User: An arginine in a loop of this target, a DUF6950 domain-containing protein from Alphaproteobacteria, meets several side chains of a 64-residue minibinder. What surrounds it?

Target: MSDIGELLQDHIDAVSSKDAQWGVDDCSPWADEWQAMFTGERVIPEPDWHSWEEAEAKISAAGSLCALWEEALIGELLWETGAPEFGDVGIINTRIAGQVSGIFLDHGRFVWRVRRGVSMLMPREIVKVWTFQK

Starting binder: MTAKEEQDLLFKVLVEKKGYEPYDIDEKEGIYWLRKEKPDGTYNKVLLDYDPKTKSLQVSEFFN

Predicted starting complex, target first:
Amino acid sequence: MSDIGELLQDHIDAVSSKDAQWGVDDCSPWADEWQAMFTGERVIPEPDWHSWEEAEAKISAAGSLCALWEEALIGELLWETGAPEFGDVGIINTRIAGQVSGIFLDHGRFVWRVRRGVSMLMPREIVKVWTFQK
Amino acid sequence: MTAKEEQDLLFKVLVEKKGYEPYDIDEKEGIYWLRKEKPDGTYNKVLLDYDPKTKSLQVSEFFN
């Protein structure tokens, strides 16, 4: 495999035209599986939610989606950065869905798993960026 | 130009030049949904999300 761009395109293609399953390939486990390809470990190894309501309950218990990831991150699996680079994972804020997990692209773009396929956007608010690339 | 003016311009370009059609417009919330039918009968979608509180625009593309 030559480059990270081809791997990310494969990751996106794998969910094309498919409905997301909560706790399997919704936005958080989808982004988590991406970073795990490089680090070898999931940040959230046992996503135990099976519906929107269960996911919201987990998020509320942690305080926010970002807090959920931060509570799950122990050790040096990923580290916070101030400037996203292609392939970094993170949390953005949206009006239509609140905080969402996803993967940063070139030129400030961001891709995240939605109900069917993915959405791509230029975030107006980045909440957190984590990288596995050094 | 302002973020609202940019929303209006992008709306015009998407409809007039890119073949999109609006299908859900919420003027009060600044939420414009547009779609373009693909050959297989599903849709690519664009969201033009102008937040009137922060006066900022976010443009999202949806690919299925």
């Amino acid at each position: 495999m030559s480059d990270i761009g081809e791997l990310l395109q494969d990751h996106i293609d794998a969910v094309s035209s498919k409905d997301a399953q909560w706790g399997v390939d919704d936005c958080s486990p989808w982004a988590d599986e991406w970073q795990a390809m490089f680090t070898g470990e999931r940040v959230i190894p046992e996503p135990d939610w099976h519906s929107w309501e269960e996911a919201e309950a987990k998020i509320s218990a942690a305080g926010s989606l970002c807090a959920l990831w931060e509570e799950a991150l122990i050790g040096e699996l990923l580290w916070e950065t101030g400037a996203p680079e292609f392939g970094d994972v993170g949390i953005i804020n949206t009006r239509i869905a609140g905080q969402v997990s996803g993967i940063f692209l070139d030129h400030g773009r961001f891709v995240w798993r939605v109900r069917r396929g993915v959405s791509m956007l230029m975030p107006r608010e980045i909440v957190k960026v984590w990288t596995f690339q050094k | 130009m302002t973020a609202k003016e940019e929303q209006d311009l992008l709306f015009k370009v998407l409809v007039e030049k890119k073949g999109y059609e609006p299908y859900d417009i919420d003027e009060k919330e600044g939420i414009y949904w547009l779609r373009k039918e693909k050959p297989d009968g599903t849709y690519n979608k664009v969201l033009l999300d102008y937040d009137p509180k922060t006066k900022s625009l976010q443009v999202s593309e949806f690919f299925n």

Model: That is the target's Arg95, in a site with Ile96, Arg124 and a strand from Val118 to Leu121. Every structure and outcome here is a computed prediction, unchecked by experiment.

User: The binder's Asp49 forms salt bridges with both arginines, while its Ser60 grazes the target strand. Is aspartate 49 to arginine, with serine 60 to lysine, an improvement?

Model: No, it's a large predicted setback, with no reliable pose. Added positive charge probably repels the target's arginines.

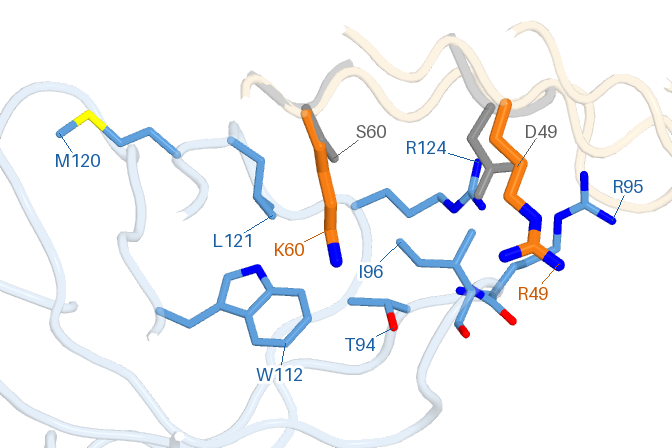
Aspartate 49 to arginine and serine 60 to lysine, overlaid on the earlier pose near Arg95 and Arg124, with old side chains gray, new ones orange and target residues blue. Dashes in these pictures mark polar contacts in a single prediction; the text goes by what most predictions agree on, which may be fewer bonds.

User: Phe62 rests on the target's Val114 and Ser119, and Asp40 has no stable contact. Is phenylalanine 62 to tyrosine, with aspartate 40 to serine, deleterious?

Model: No, it's predicted to be advantageous, and this becomes the current lead. Tyr62 keeps the same partners and Ser40 gains none, so contacts don't explain the gain.

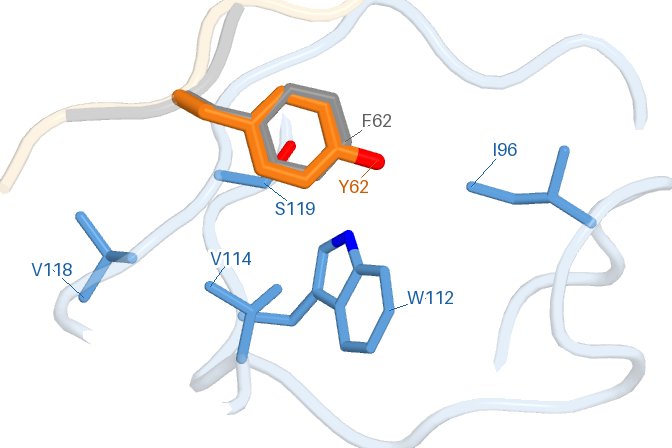
Phenylalanine 62 to tyrosine beside the target's Val114 and Ser119.

User: Asp49 bridges the arginines, and Pro52 brushes the target's Arg95. Does aspartate 49 to glycine, with proline 52 to methionine, do anything?

Model: Yes, it greatly weakens predicted binding, leaving the pose uncertain. Glycine cannot form salt bridges, and both replacements may loosen the backbone.

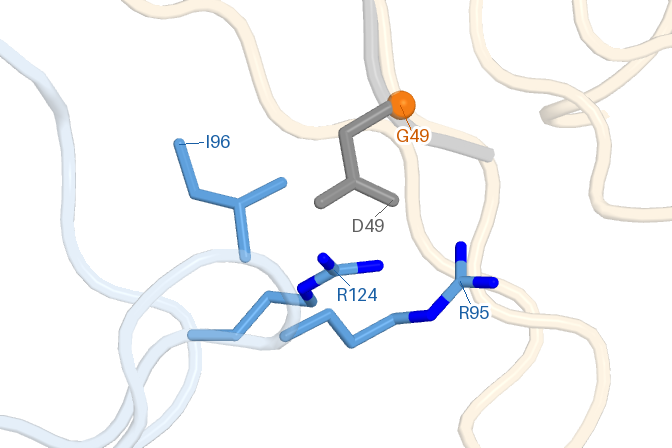
Aspartate 49 to glycine, overlaid on the earlier pose near the target's Arg95 and Arg124.

User: Glu61's backbone hydrogen-bonds to the target's Ser119 and Met120. What happens with glutamate 61 to glutamine, plus aspartate 49 to glutamate at the arginine pair?

Model: Predicted binding gets much weaker, with no dependable pose. Glutamate keeps the charge but reaches farther, so geometry may matter at 49, though Gln61 could also be responsible.

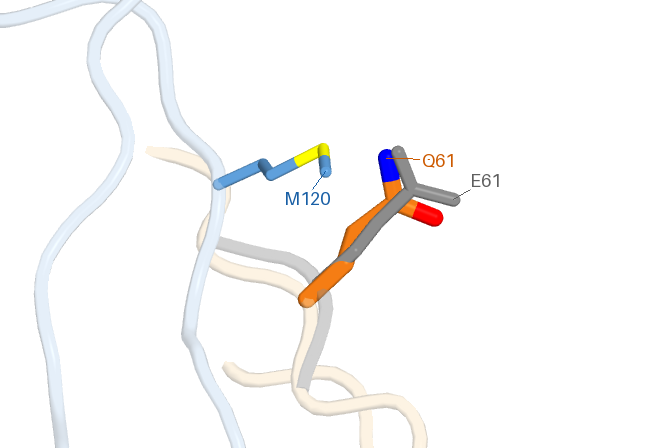
Glutamate 61 to glutamine, overlaid on the earlier pose near the target's Met120.

User: Leu47 lies against the target's Ile96, and Ser56 hydrogen-bonds to its Arg124. Do leucine 47 to valine and serine 56 to alanine improve on the current lead?

Model: No, they're predicted to be far worse. The shorter Val47 hardly reaches Ile96, and Ala56 keeps the backbone bond but loses the hydroxyl's. Either loss could matter.

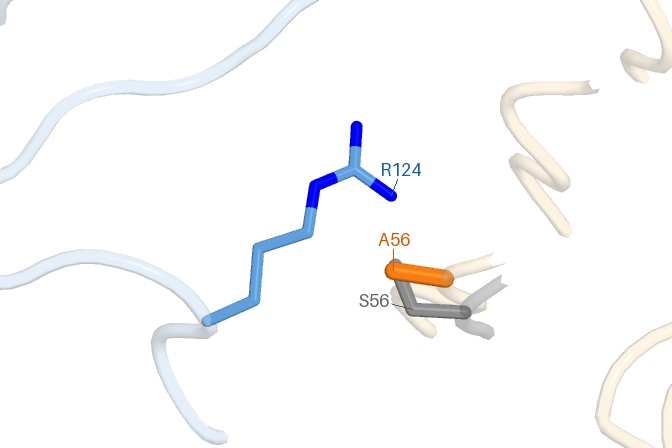
Serine 56 to alanine beside the target's Arg124.

User: Ile31 skims the target's Arg95 and Ile96, while Lys17 has no lasting contact. Is isoleucine 31 to leucine, with lysine 17 to asparagine, harmful?

Model: No, the prediction improves, and both join the current lead. Leu31 settles against Ile96, plausibly because its branch sits farther out, while Asn17 gains no partner. The binder's Gln58 also gains a bond to the target's Met122 backbone and Ser60 meets Leu121, though Asp49 packs less against Arg95.

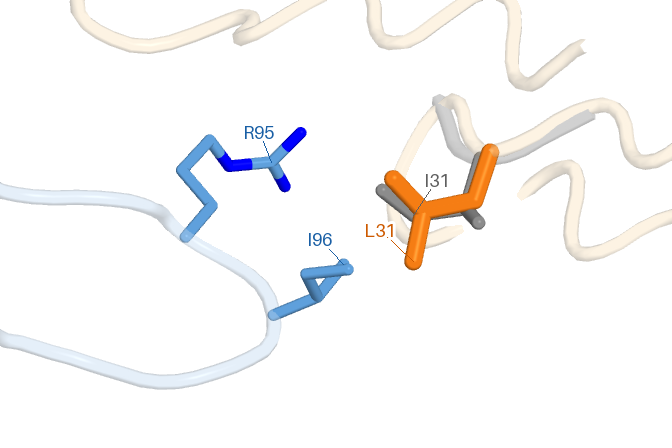
Isoleucine 31 to leucine beside the target's Arg95 and Ile96.

User: Gln58 also lies against the target's Leu121 and Arg124, and Val59 grazes Met120 through Met122. Do glutamine 58 to arginine and valine 59 to serine affect binding?

Model: Yes, predicted binding falls sharply, with no trustworthy pose. Arg58 may repel Arg124, and serine favors strands less than valine does.

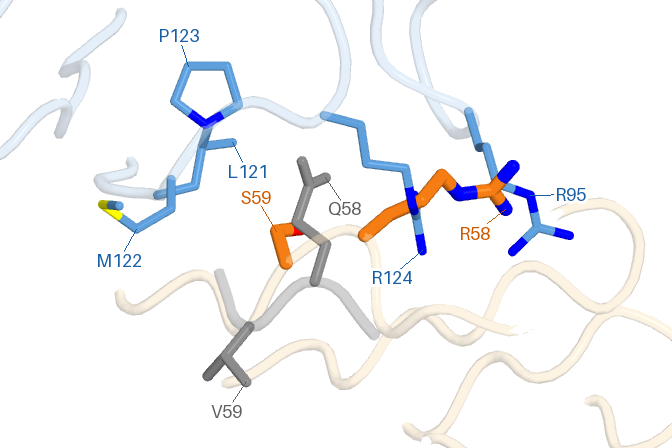
Glutamine 58 to arginine and valine 59 to serine, overlaid on the earlier pose near the target's Leu121 through Arg124.

User: Tyr50's backbone bonds to the target's Arg95, and Leu57 just reaches its Arg124. What happens with tyrosine 50 to lysine and leucine 57 to phenylalanine?

Model: Modelled binding gets much weaker. Lys50 loses that bond, perhaps because its charge is unwelcome near the arginines, and Phe57 adds no contact.

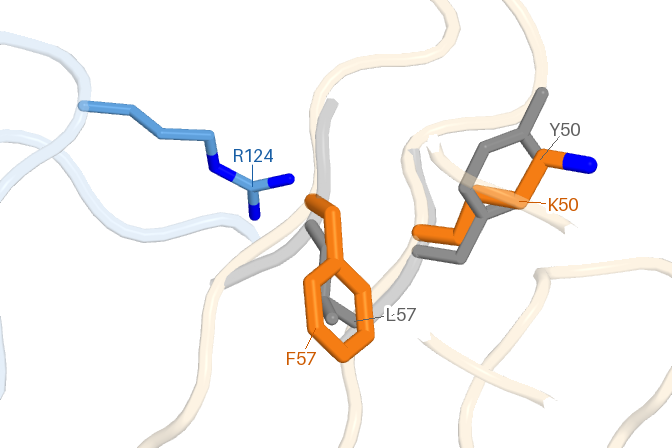
Tyrosine 50 to lysine and leucine 57 to phenylalanine near the target's Arg124.

User: Leu31 and Leu47 both cover the target's Ile96. Is leucine 31 to methionine, with leucine 47 to valine, an improvement?

Model: No, it's a big predicted step backward. Met31 lies against Arg95 and Ile96, but Val47 again falls short of Ile96. Two poor variants sharing valine suggest that 47 needs leucine's reach.

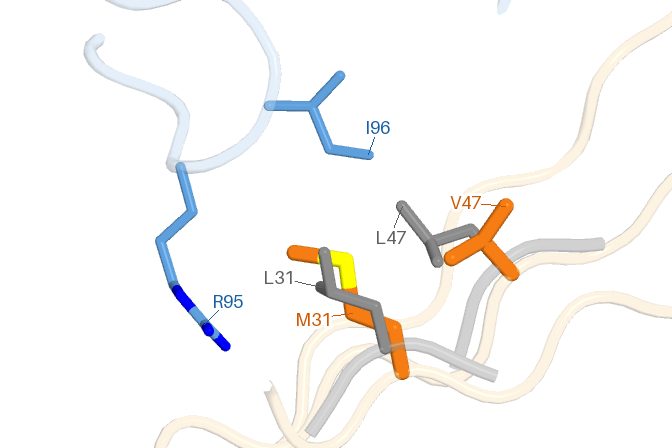
Leucine 31 to methionine and leucine 47 to valine beside the target's Arg95 and Ile96.

User: Asp51 forms a salt bridge with the target's Arg95, and Gln58 contacts its Leu121, Met122 and Arg124. Are aspartate 51 to serine and glutamine 58 to methionine deleterious?

Model: Yes, predicted binding is weaker. Ser51 touches Arg95 without the salt bridge, and Met58 retains only Arg124. The lost polar bonds are a likely cost.

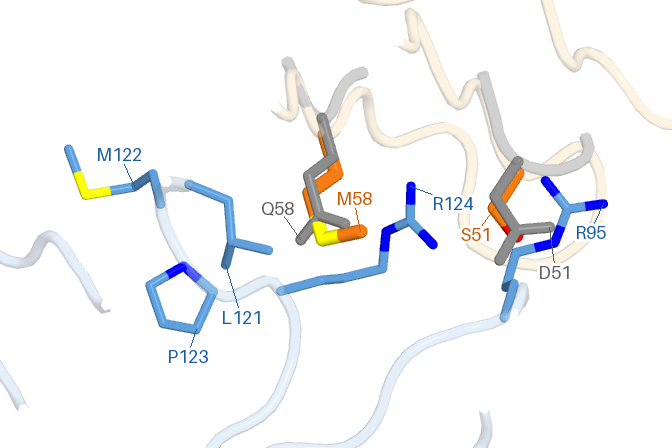
Aspartate 51 to serine and glutamine 58 to methionine near the target's Arg95, Leu121 and Arg124.

User: Tyr62 sits on the target's Val114 and Ser119. Does tyrosine 62 to tryptophan do anything, paired with aspartate 51 to serine at Arg95?

Model: Yes, the pair greatly weakens computed binding. The salt bridge goes again, and Trp62 additionally reaches Ile96. The binder's Ser60 leaves Leu121 and its Gln58 switches to Arg124's backbone, so the larger ring may displace the strand.

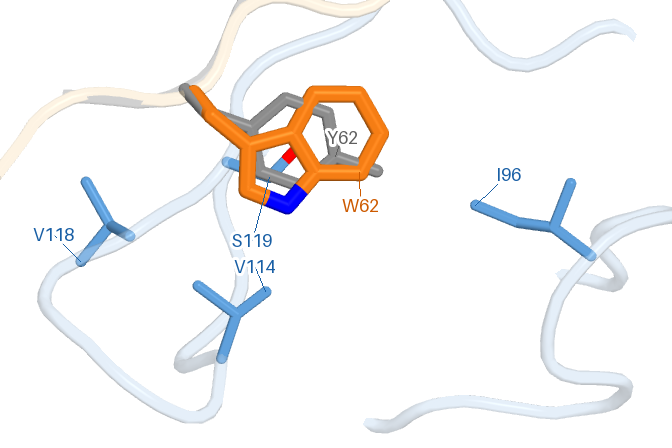
Tyrosine 62 to tryptophan among the target's Ile96, Val114 and Ser119.

User: Ser56 and Gln58 both contact the target's Arg124. What happens with serine 56 to asparagine and glutamine 58 to threonine?

Model: Predicted binding drops steeply, and no pose is convincing. Threonine may be too short to reach the target's backbone, or asparagine too bulky at 56.

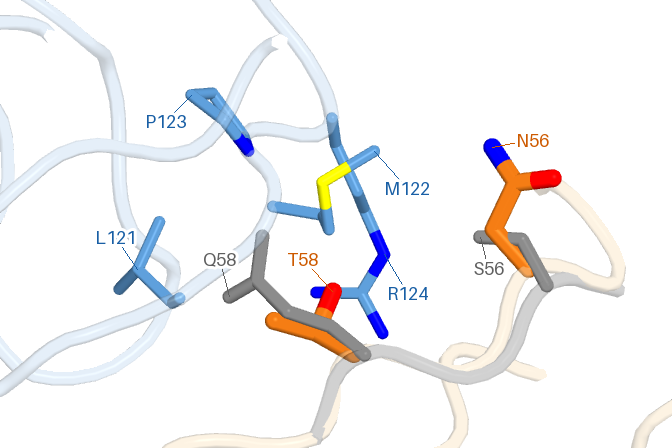
Serine 56 to asparagine and glutamine 58 to threonine, overlaid on the earlier pose near the target's Met122 and Arg124.

User: Thr54 brushes the target's Arg124, while Asn64 bonds to its Ser16 and rests on Arg116. Is threonine 54 to tryptophan, with asparagine 64 to tyrosine, an improvement?

Model: No, it's modelled as far worse. Trp54 finds no stable partner, and Tyr64 keeps Arg116 but loses the backbone bond to Ser16. These small changes don't fully explain the drop.

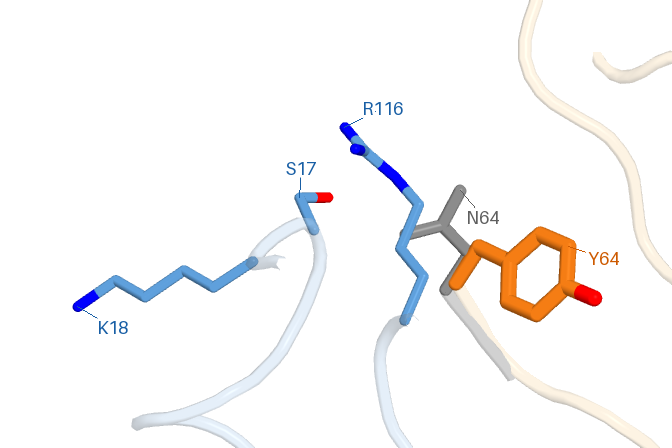
Asparagine 64 to tyrosine near the target's Ser17 and Arg116.

User: Ser60 touches the target's Leu121, and Glu61 pairs backbones with its Met120. Are serine 60 to proline and glutamate 61 to arginine deleterious?

Model: Yes, severely so in the prediction, with no credible pose. Proline probably distorts the pairing strand, and arginine adds positive charge near a basic site.

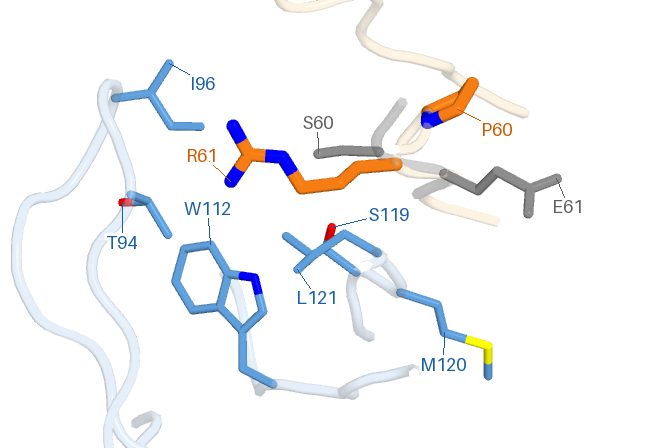
Serine 60 to proline and glutamate 61 to arginine, overlaid on the earlier pose near the target's Ser119 through Leu121.

User: Gln58 spans the target's Leu121, Met122 and Arg124, while Glu6, in the binder's helix, has no steady contact. Does glutamine 58 to glutamate, with glutamate 6 to leucine, change anything?

Model: Yes, it strengthens predicted binding, and both enter the current lead. Glu58 still lies against Leu121 and Arg124, now bonding to Arg124's backbone instead of Met122's. The binder's Asp49 packs against Arg95 again, while Ser60 leaves Leu121. Negative charge plausibly suits this spot, though Leu6 could contribute without touching the target.

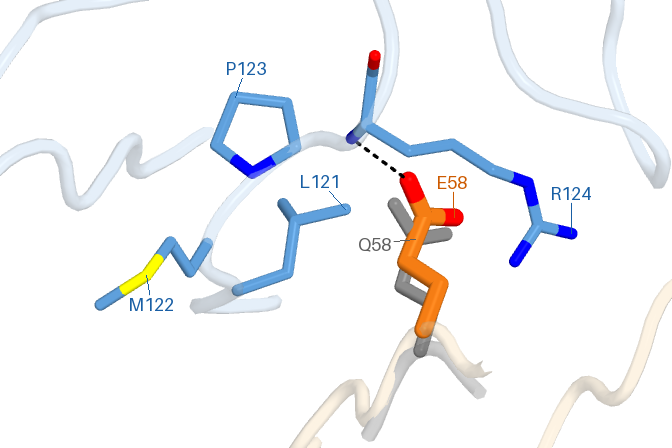
Glutamine 58 to glutamate beside the target's Leu121 through Arg124.

User: Neither the helix's Val15 nor the strand's Lys45 holds a target contact. What happens with valine 15 to isoleucine and lysine 45 to proline?

Model: Predicted binding is roughly unchanged, so the current lead stays. Both remain off the interface, which may explain the tolerance. The binder's Phe63 gains packing against the target's Val118, while Asn64 loses its bond to Ser16.

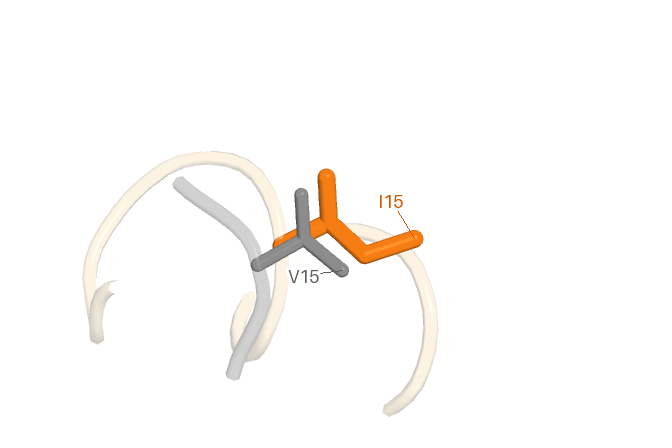
Valine 15 to isoleucine, with no target residue close enough to draw.

User: Which design comes out best, and what does this target want?

Model: The best carries Leu6, Asn17, Leu31, Ser40, Glu58 and Tyr62. Its modelled interface is confident, and it is predicted to bind far better than the start.

Final binder: MTAKELQDLLFKVLVENKGYEPYDIDEKEGLYWLRKEKPSGTYNKVLLDYDPKTKSLEVSEYFN

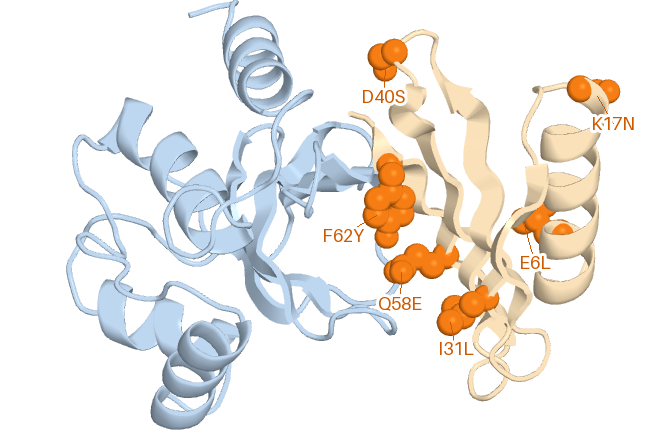
The final complex, with the target pale blue, the binder pale orange and side chains that differ from the start as orange spheres.

Replacements come in pairs, so individual preferences are inferences. The predictions favor acidic binder residues around the target's Arg95 and Arg124: Glu29, Asp51, Glu58 and especially Asp49, with a small Ser56 alongside. They favor hydrophobic cover for the target's Ile96 from Leu31, Trp33 and Leu47, and Tyr62 against its Val114. The binder's Glu61 and Phe63 pair backbones with the target's Met120 and Val118, and Asn64 meets its Arg116.

The predictions argue against positive charge near the arginines, altering Asp49 even to glutamate, removing the acid at 51, shortening Leu47, tryptophan at 62, and proline in the pairing strand.